# Tuning a minibinder against a Rosaceae polyphenol oxidase

A phenylalanine sits in a loop just ahead of an exposed strand on the target, a chloroplastic-like polyphenol oxidase from Rosaceae (possibly a single domain of it). The 74-residue binder pairs its second strand with that edge and lays its second helix alongside.

Target sequence: MSETPPAFGESEAYAAAESTSKKVVELTEFPITMDSVISVTVPRPKKCRTKEEKEEEEEVLAIQGIEFVADELVKFDVHVNDDEDDLSRPDNSEFAGSFVYLPHRRKTVTTSLRLGITDLLDDLGADEDDSIKVTLVPKCVKRPVTIGKLKIEFLK

Starting binder: GIPTEAQTQAMFEEIIRLTREVMAAAGVRDVDLEDPEIRRALYEIADQKLRYGARMTIYVDAEGYVFVTLESAN

Predicted complex (target, then binder):
Amino acid sequence: MSETPPAFGESEAYAAAESTSKKVVELTEFPITMDSVISVTVPRPKKCRTKEEKEEEEEVLAIQGIEFVADELVKFDVHVNDDEDDLSRPDNSEFAGSFVYLPHRRKTVTTSLRLGITDLLDDLGADEDDSIKVTLVPKCVKRPVTIGKLKIEFLK
Amino acid sequence: GIPTEAQTQAMFEEIIRLTREVMAAAGVRDVDLEDPEIRRALYEIADQKLRYGARMTIYVDAEGYVFVTLESAN
Repeated sequence: MSETPPAFGESEAYAAAESTSKKVVELTEFPITMDSVISVTVPRPKKCRTKEEKEEEEEVLAIQGIEFVADELVKFDVHVNDDEDDLSRPDNSEFAGSFVYLPHRRKTVTTSLRLGITDLLDDLGADEDDSIKVTLVPKCVKRPVTIGKLKIEFLK
Repeated sequence: GIPTEAQTQAMFEEIIRLTREVMAAAGVRDVDLEDPEIRRALYEIADQKLRYGARMTIYVDAEGYVFVTLESAN
């Protein structure tokens, strides 16, 4: 039997979280608890790669040491070069990815998330930049979620 | 683009079906896909996948933890 899922925005808690001010941090502050929207500048190992280099290796944003207690759902989104003018929502130009953990009452989880961003950076016009701004947006985080490290690497 | 409600609902049902298959293949039986909180999160994933043209991965790690991730495909 098919059901309409609950509308997003049982609105008081989630709307308040989205309206909370963004916290701008430095990489040296990690490991950090994601209790608000967090933004951090991440250096790129190499800019202006050739088409052949981009085809041979993917540029990957690696979010490592994601730790949380396994009895609650975790969801957060990842954006690259998110404009602080959020009244302008460009379709899919800033979205890098999303992470969801489906709980089944086990111990603390330690995991990672890898996001290919080569084409995203080209679309954003960021391929000539030495660094990118990465924003982590908690969407459903009822318990502390720690992010251990962010970096960019190239993978074959 | 912006998906219609019908498109998002269809994608959501597909994600539920696929998640159930991945869990079954990995022998995971204690995630309740009828849990409203899980369904809300996966409905948002369905919307994001369609809105952003994102590539979805559903997987179970070596410890038996179940994840759904999106990454930009553009």

Every structure and outcome here is computed, and none comes from a binding experiment. Each candidate makes swaps in the reference, the best binder so far.

1. What does E44R/Q48H do on the helix? Binder Glu44 forms salt bridges with target Lys75 and Lys139, and binder Gln48 hydrogen-bonds to target Lys75 and Asp77. Predicted binding is about the same. Those links vanish, the arginine sits near the like charge of target Lys139, and the histidine meets target Phe95, which may compensate.

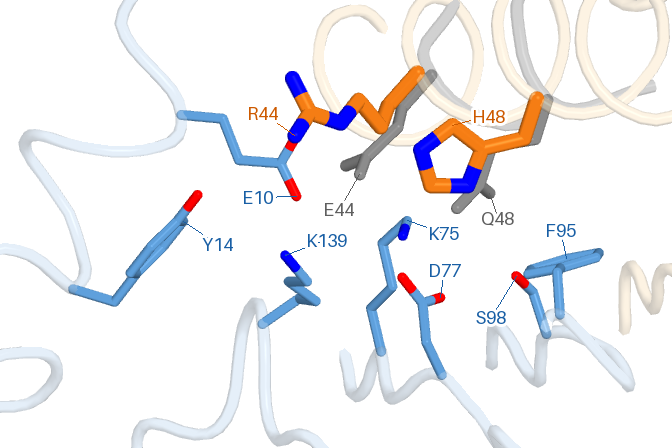
E44R/Q48H near target Lys75, Asp77, Phe95 and Lys139, with old side chains gray, new ones orange and target residues blue. Each close-up shows one of several predicted models, with close polar atoms joined by dashes; the text counts only contacts that most of the models share.

2. How does D30Y/G64L fare? Binder Asp30, in a loop, and the backbone of binder Gly64, on the strand, both hydrogen-bond to target His104. The pair is predicted to be harmless. The tyrosine still rests against that histidine, and the two lost bonds appear dispensable.

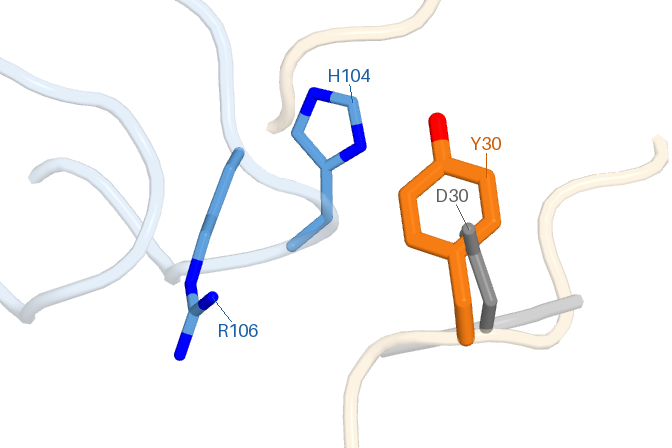
D30Y beside target His104 and Arg106.

3. What comes of A41V/V68I? On the binder, helix residue Ala41 touches target Leu73, and strand residue Val68 pairs backbones with target Val100. This candidate is predicted to bind better and becomes the reference. The new valine reaches target Leu73, Lys75 and Val100, and the isoleucine keeps the pairing, though a few other contacts lapse. Fuller hydrophobic packing is a plausible cause, but neither swap is tested alone.

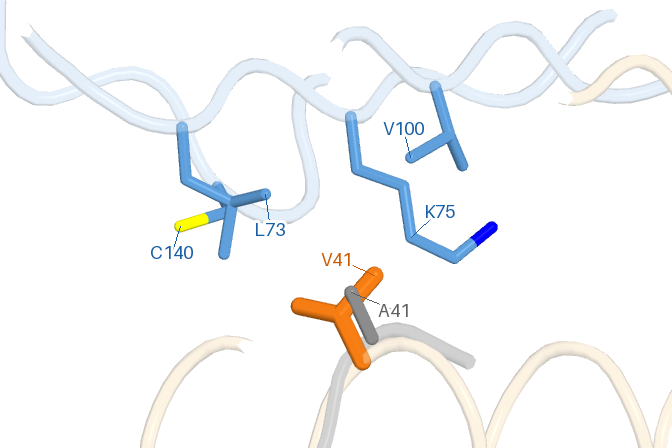
A41V among target Leu73, Lys75, Val100 and Cys140.

4. Does L33Q/V66L matter? Binder Leu33 grazes target Leu102 from a loop, while binder Val66 pairs backbones with that residue and packs against it. Modelled binding holds level. The glutamine makes no lasting contact and the new leucine keeps both of the valine's roles, suggesting room for either side chain.

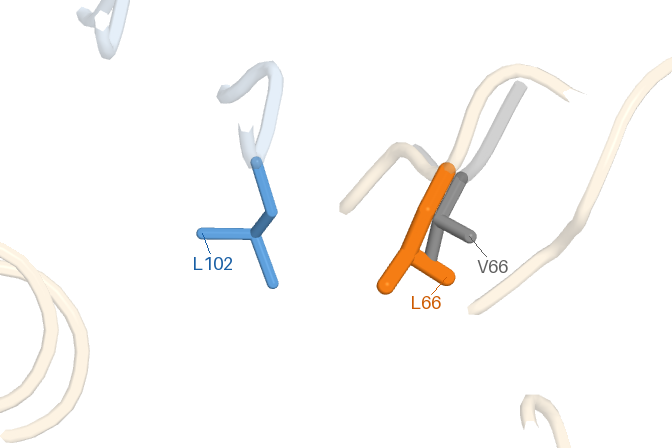
V66L next to target Leu102.

5. What about I45A/Y65W? Binder Ile45, on the helix, lies against target Lys75 and Val100; binder Tyr65, on the strand, touches target Ala70, Tyr101, His104 and Val109. The candidate is predicted to bind worse. The alanine loses contact, and the tryptophan lies against target Tyr101, Thr108 and Val109. A gap under the helix, the bulkier ring, or both could be responsible.

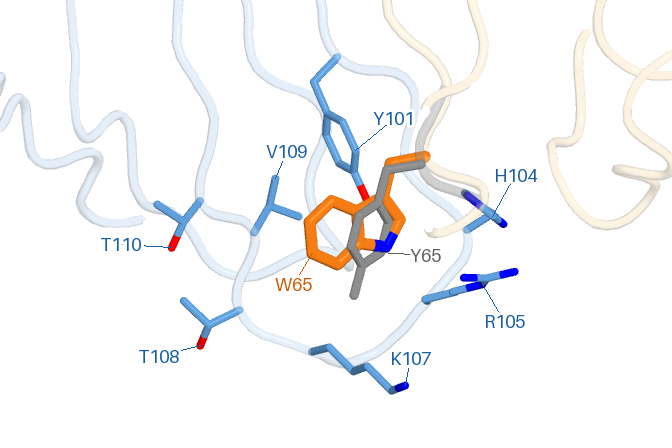
Y65W with target Tyr101, His104, Thr108 and Val109.

6. How do the strands take Y59I/E71Q? Binder Tyr59 brushes target Ser112, and binder Glu71 contacts target Leu115 and the Gly116 backbone. The predicted effect is neutral. The isoleucine has no stable partner, while the glutamine preserves the packing and hydrogen bond, so charge seems unnecessary there.

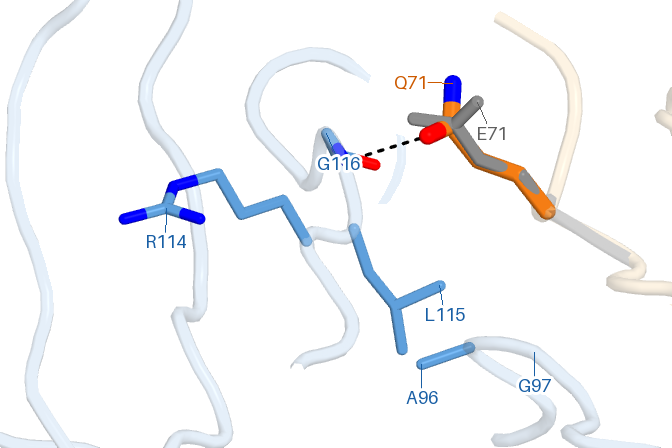
E71Q near target Leu115 and Gly116.

7. What happens in the loops with V31P/N74Y? Binder Val31 rests on target Leu102, and the binder's terminal Asn74 skims target Asp119, Leu120 and Asp123. The swaps are predicted to be harmful. The proline adds target Pro103, and the tyrosine makes a backbone hydrogen bond with target Leu120. These added contacts do not explain the decline.

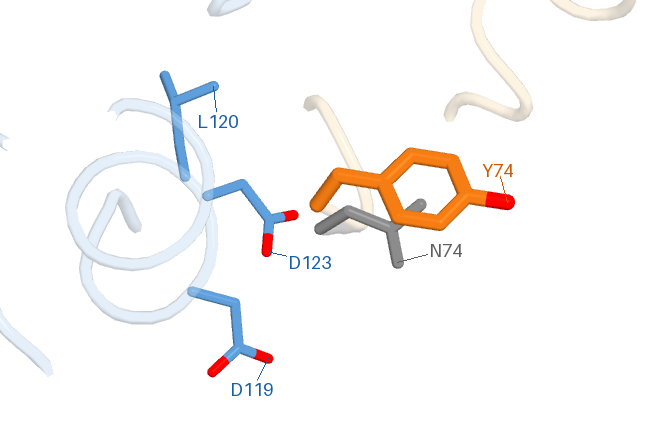
N74Y beside target Asp119, Leu120 and Asp123.

8. Where does I45F/E63K lead? Binder Ile45 spans target Lys75 and Val100, whereas the binder's loop residue Glu63 has no regular partner. Predicted binding is worse. The phenylalanine meets target Ser98 and Val100, and the lysine stays free. The ring may fit poorly, although the charge reversal cannot be excluded.

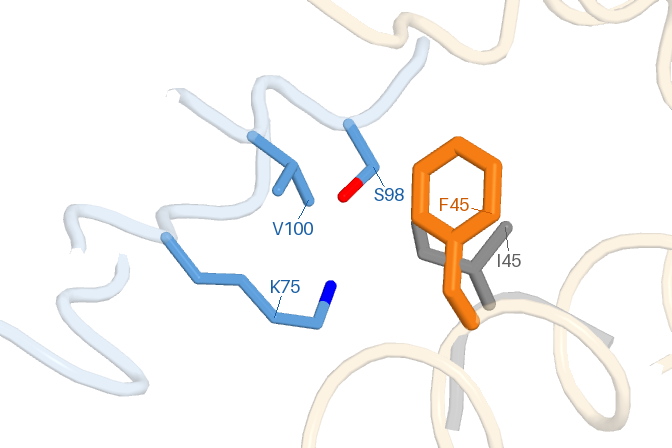
I45F with target Lys75, Ser98 and Val100.

9. How does the strand respond to V66L/L70F? Binder Val66 sits on target Leu102; binder Leu70 lies against target Phe95 and Ser98, pairing backbones with the latter. This candidate is predicted to bind far worse. The pairing survives, but the new ring misses target Phe95 and binder Val41 leaves target Val100. Since V66L is tolerated in candidate 4, suspicion falls on L70F.

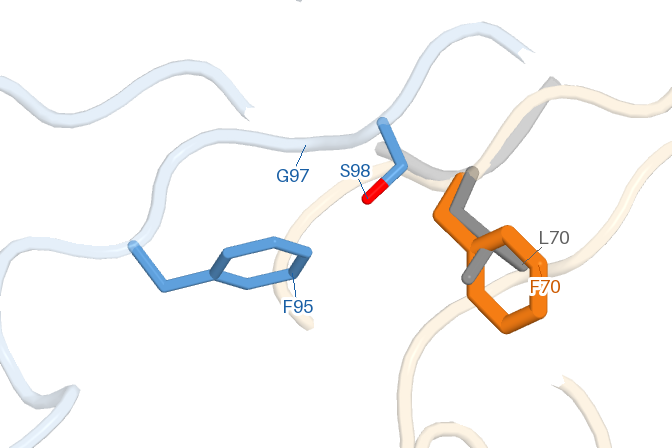
L70F near target Phe95, Gly97 and Ser98.

10. And E37D/L70F? Binder Glu37, on the helix, touches target Leu73 and forms a salt bridge with target Lys142, while binder Leu70 again starts against target Phe95 and Ser98. Predicted binding is far worse. The aspartate keeps only the bridge, and this time the ring retains both partners. Losing target Phe95 therefore cannot explain both results; the ring's bulk or shape may simply be unsuitable.

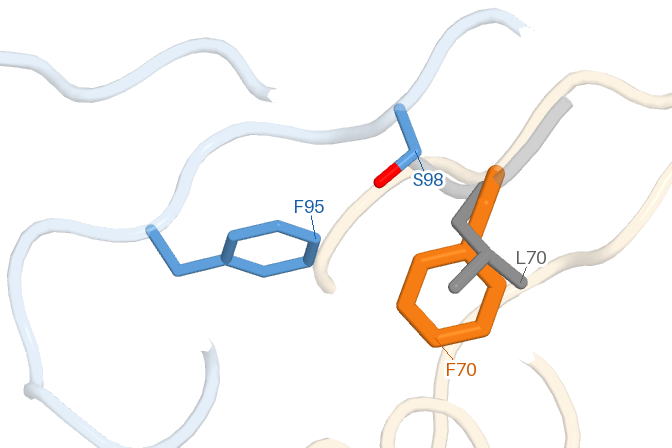
L70F beside target Phe95 and Ser98.

11. What follows from E37D/A54L? Binder Glu37 contacts target Leu73 and Lys142, and the binder's loop residue Ala54 only just reaches target Phe95. The pair is predicted to be harmful. The aspartate again keeps only its bridge. The leucine settles on target Phe95 as binder Leu70 leaves it, and binder Ser72 loses its backbone bond to target Ala96. Crowding may unsettle the strand's end, though the shorter acid could contribute.

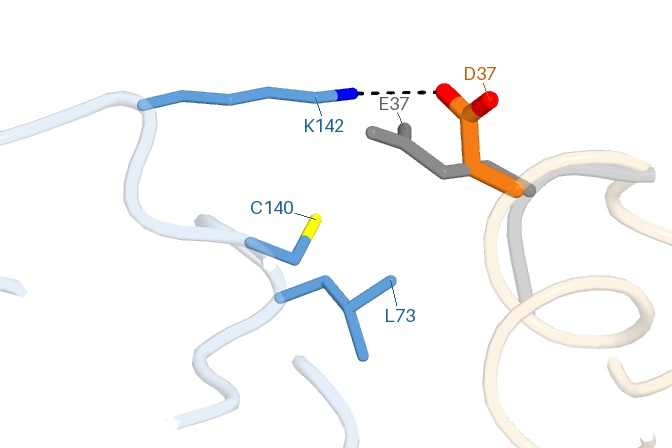
E37D with target Leu73, Cys140 and Lys142.

12. What is the effect of I38F/A54F? Binder Ile38, on the helix, touches target Pro103, and binder Ala54 grazes target Phe95. The candidate is predicted to bind far worse. Binder Phe38 adds target Leu73 and Leu102, and binder Phe54 meets target Phe95, but the helix loses links to target Asp77, Phe95 and Lys139. Either ring might be pushing it out of place.

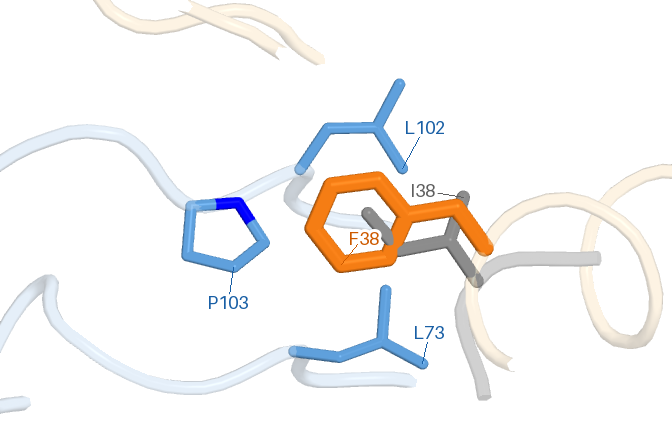
I38F among target Leu73, Leu102 and Pro103.

13. What does Y52M/Y65L change? Binder Tyr52, on the helix, leans on target Phe95, and binder Tyr65 covers the patch around target Tyr101. The swaps are predicted to be harmless. The methionine touches target Asn92 and Phe95, and the leucine touches target Tyr101, His104, Arg106 and Val109. Neither position seems to require a ring.

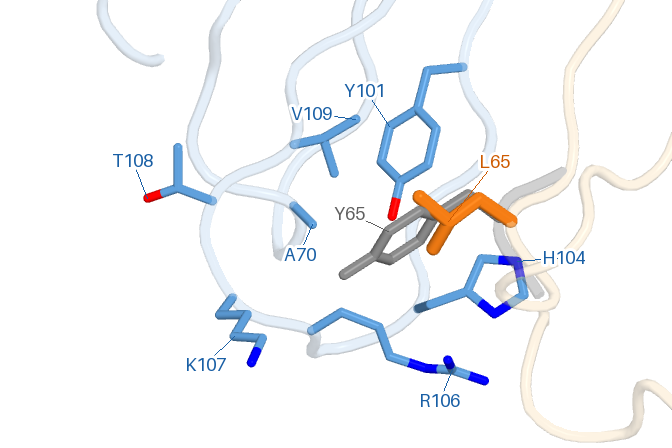
Y65L near target Tyr101, His104, Arg106 and Val109.

14. How does Q48E/Y65N compare? Binder Gln48 hydrogen-bonds to target Lys75 and Asp77, and binder Tyr65 contacts target Ala70, Tyr101, His104 and Val109. The pair is predicted to be helpful and is carried into the reference. The glutamate gains a salt bridge to target Lys75 and a hydrogen bond to target Ser98, despite the like charge of target Asp77. The asparagine stays against target Tyr101 and hydrogen-bonds to target His104. Either set of polar contacts could account for the gain.

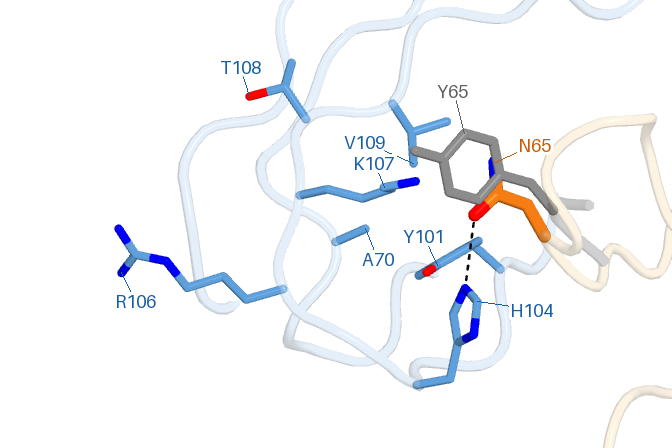
Y65N with target Ala70, Tyr101, His104 and Val109.

15. Does I45L/T69I make a difference? Binder Ile45 touches target Lys75 and Val100, and the binder's strand residue Thr69 touches target Leu113. Predicted binding is essentially unchanged. The leucine keeps only target Val100 while the new isoleucine adds target Phe99, perhaps an even trade.

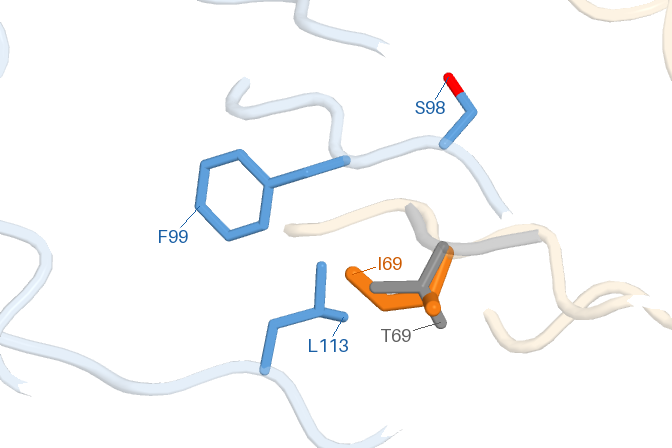
T69I beside target Ser98, Phe99 and Leu113.

16. What of I45L/N74Q? Binder Ile45 again starts on target Lys75 and Val100, with binder Asn74 loosely beside target Asp119, Leu120 and Asp123. The candidate is predicted to bind about as well as the reference. The leucine holds target Val100 and the glutamine merely brushes target Asp119, suggesting that leucine is an adequate substitute.

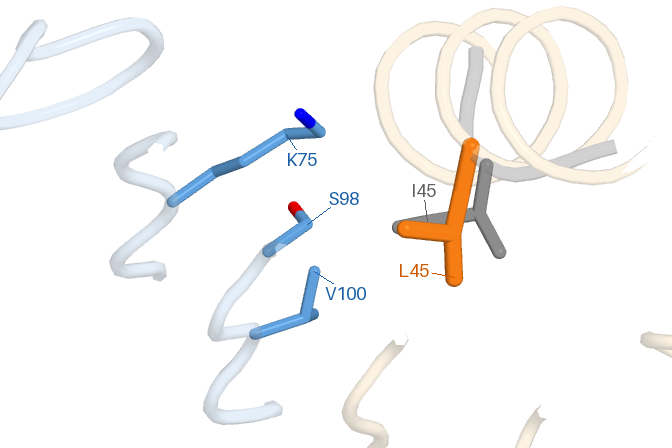
I45L with target Lys75, Ser98 and Val100.

The best design overall is candidate 14, carrying A41V/Q48E/Y65N/V68I, and it is predicted to bind far better than the start.

Final binder: GIPTEAQTQAMFEEIIRLTREVMAAAGVRDVDLEDPEIRRVLYEIADEKLRYGARMTIYVDAEGNVFITLESAN

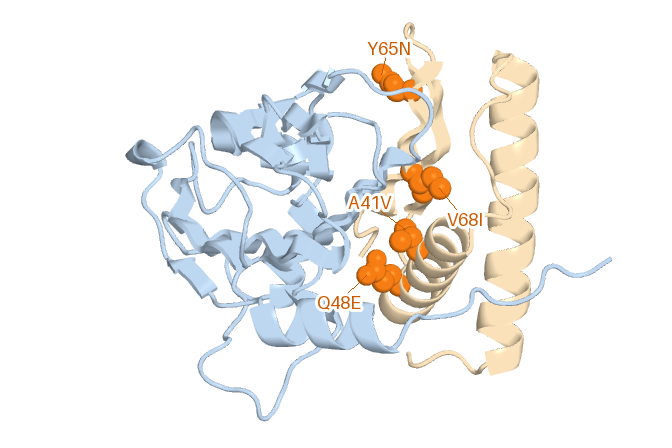
The final complex, with the target pale blue, the binder pale orange and the changed side chains as orange spheres.

What does this target want from a binder? The predictions favor backbone pairing from binder positions 66, 68, 70 and 72 to target Leu102, Val100, Ser98 and Ala96, with aliphatic side chains at the first three. Binder Phe67, never varied, lies across target Phe99 and Tyr101. On the binder's helix, they favor valine at 41 and isoleucine or leucine at 45, covering the patch around target Leu73 and Val100.

Around that core, the favored design sets acids at 37, 44 and 48 against target Lys142, Lys139 and Lys75, though the one at 44 appears replaceable, and asparagine at 65 against target His104. The predicted gains come in pairs, 41 with 68 and 48 with 65, so credit is shared.

The clearest thing to avoid is phenylalanine at binder position 70. With less certainty, the predictions also disfavor bulk at 38 or 54, alanine or phenylalanine at 45, a shorter acid at 37, and V31P/N74Y.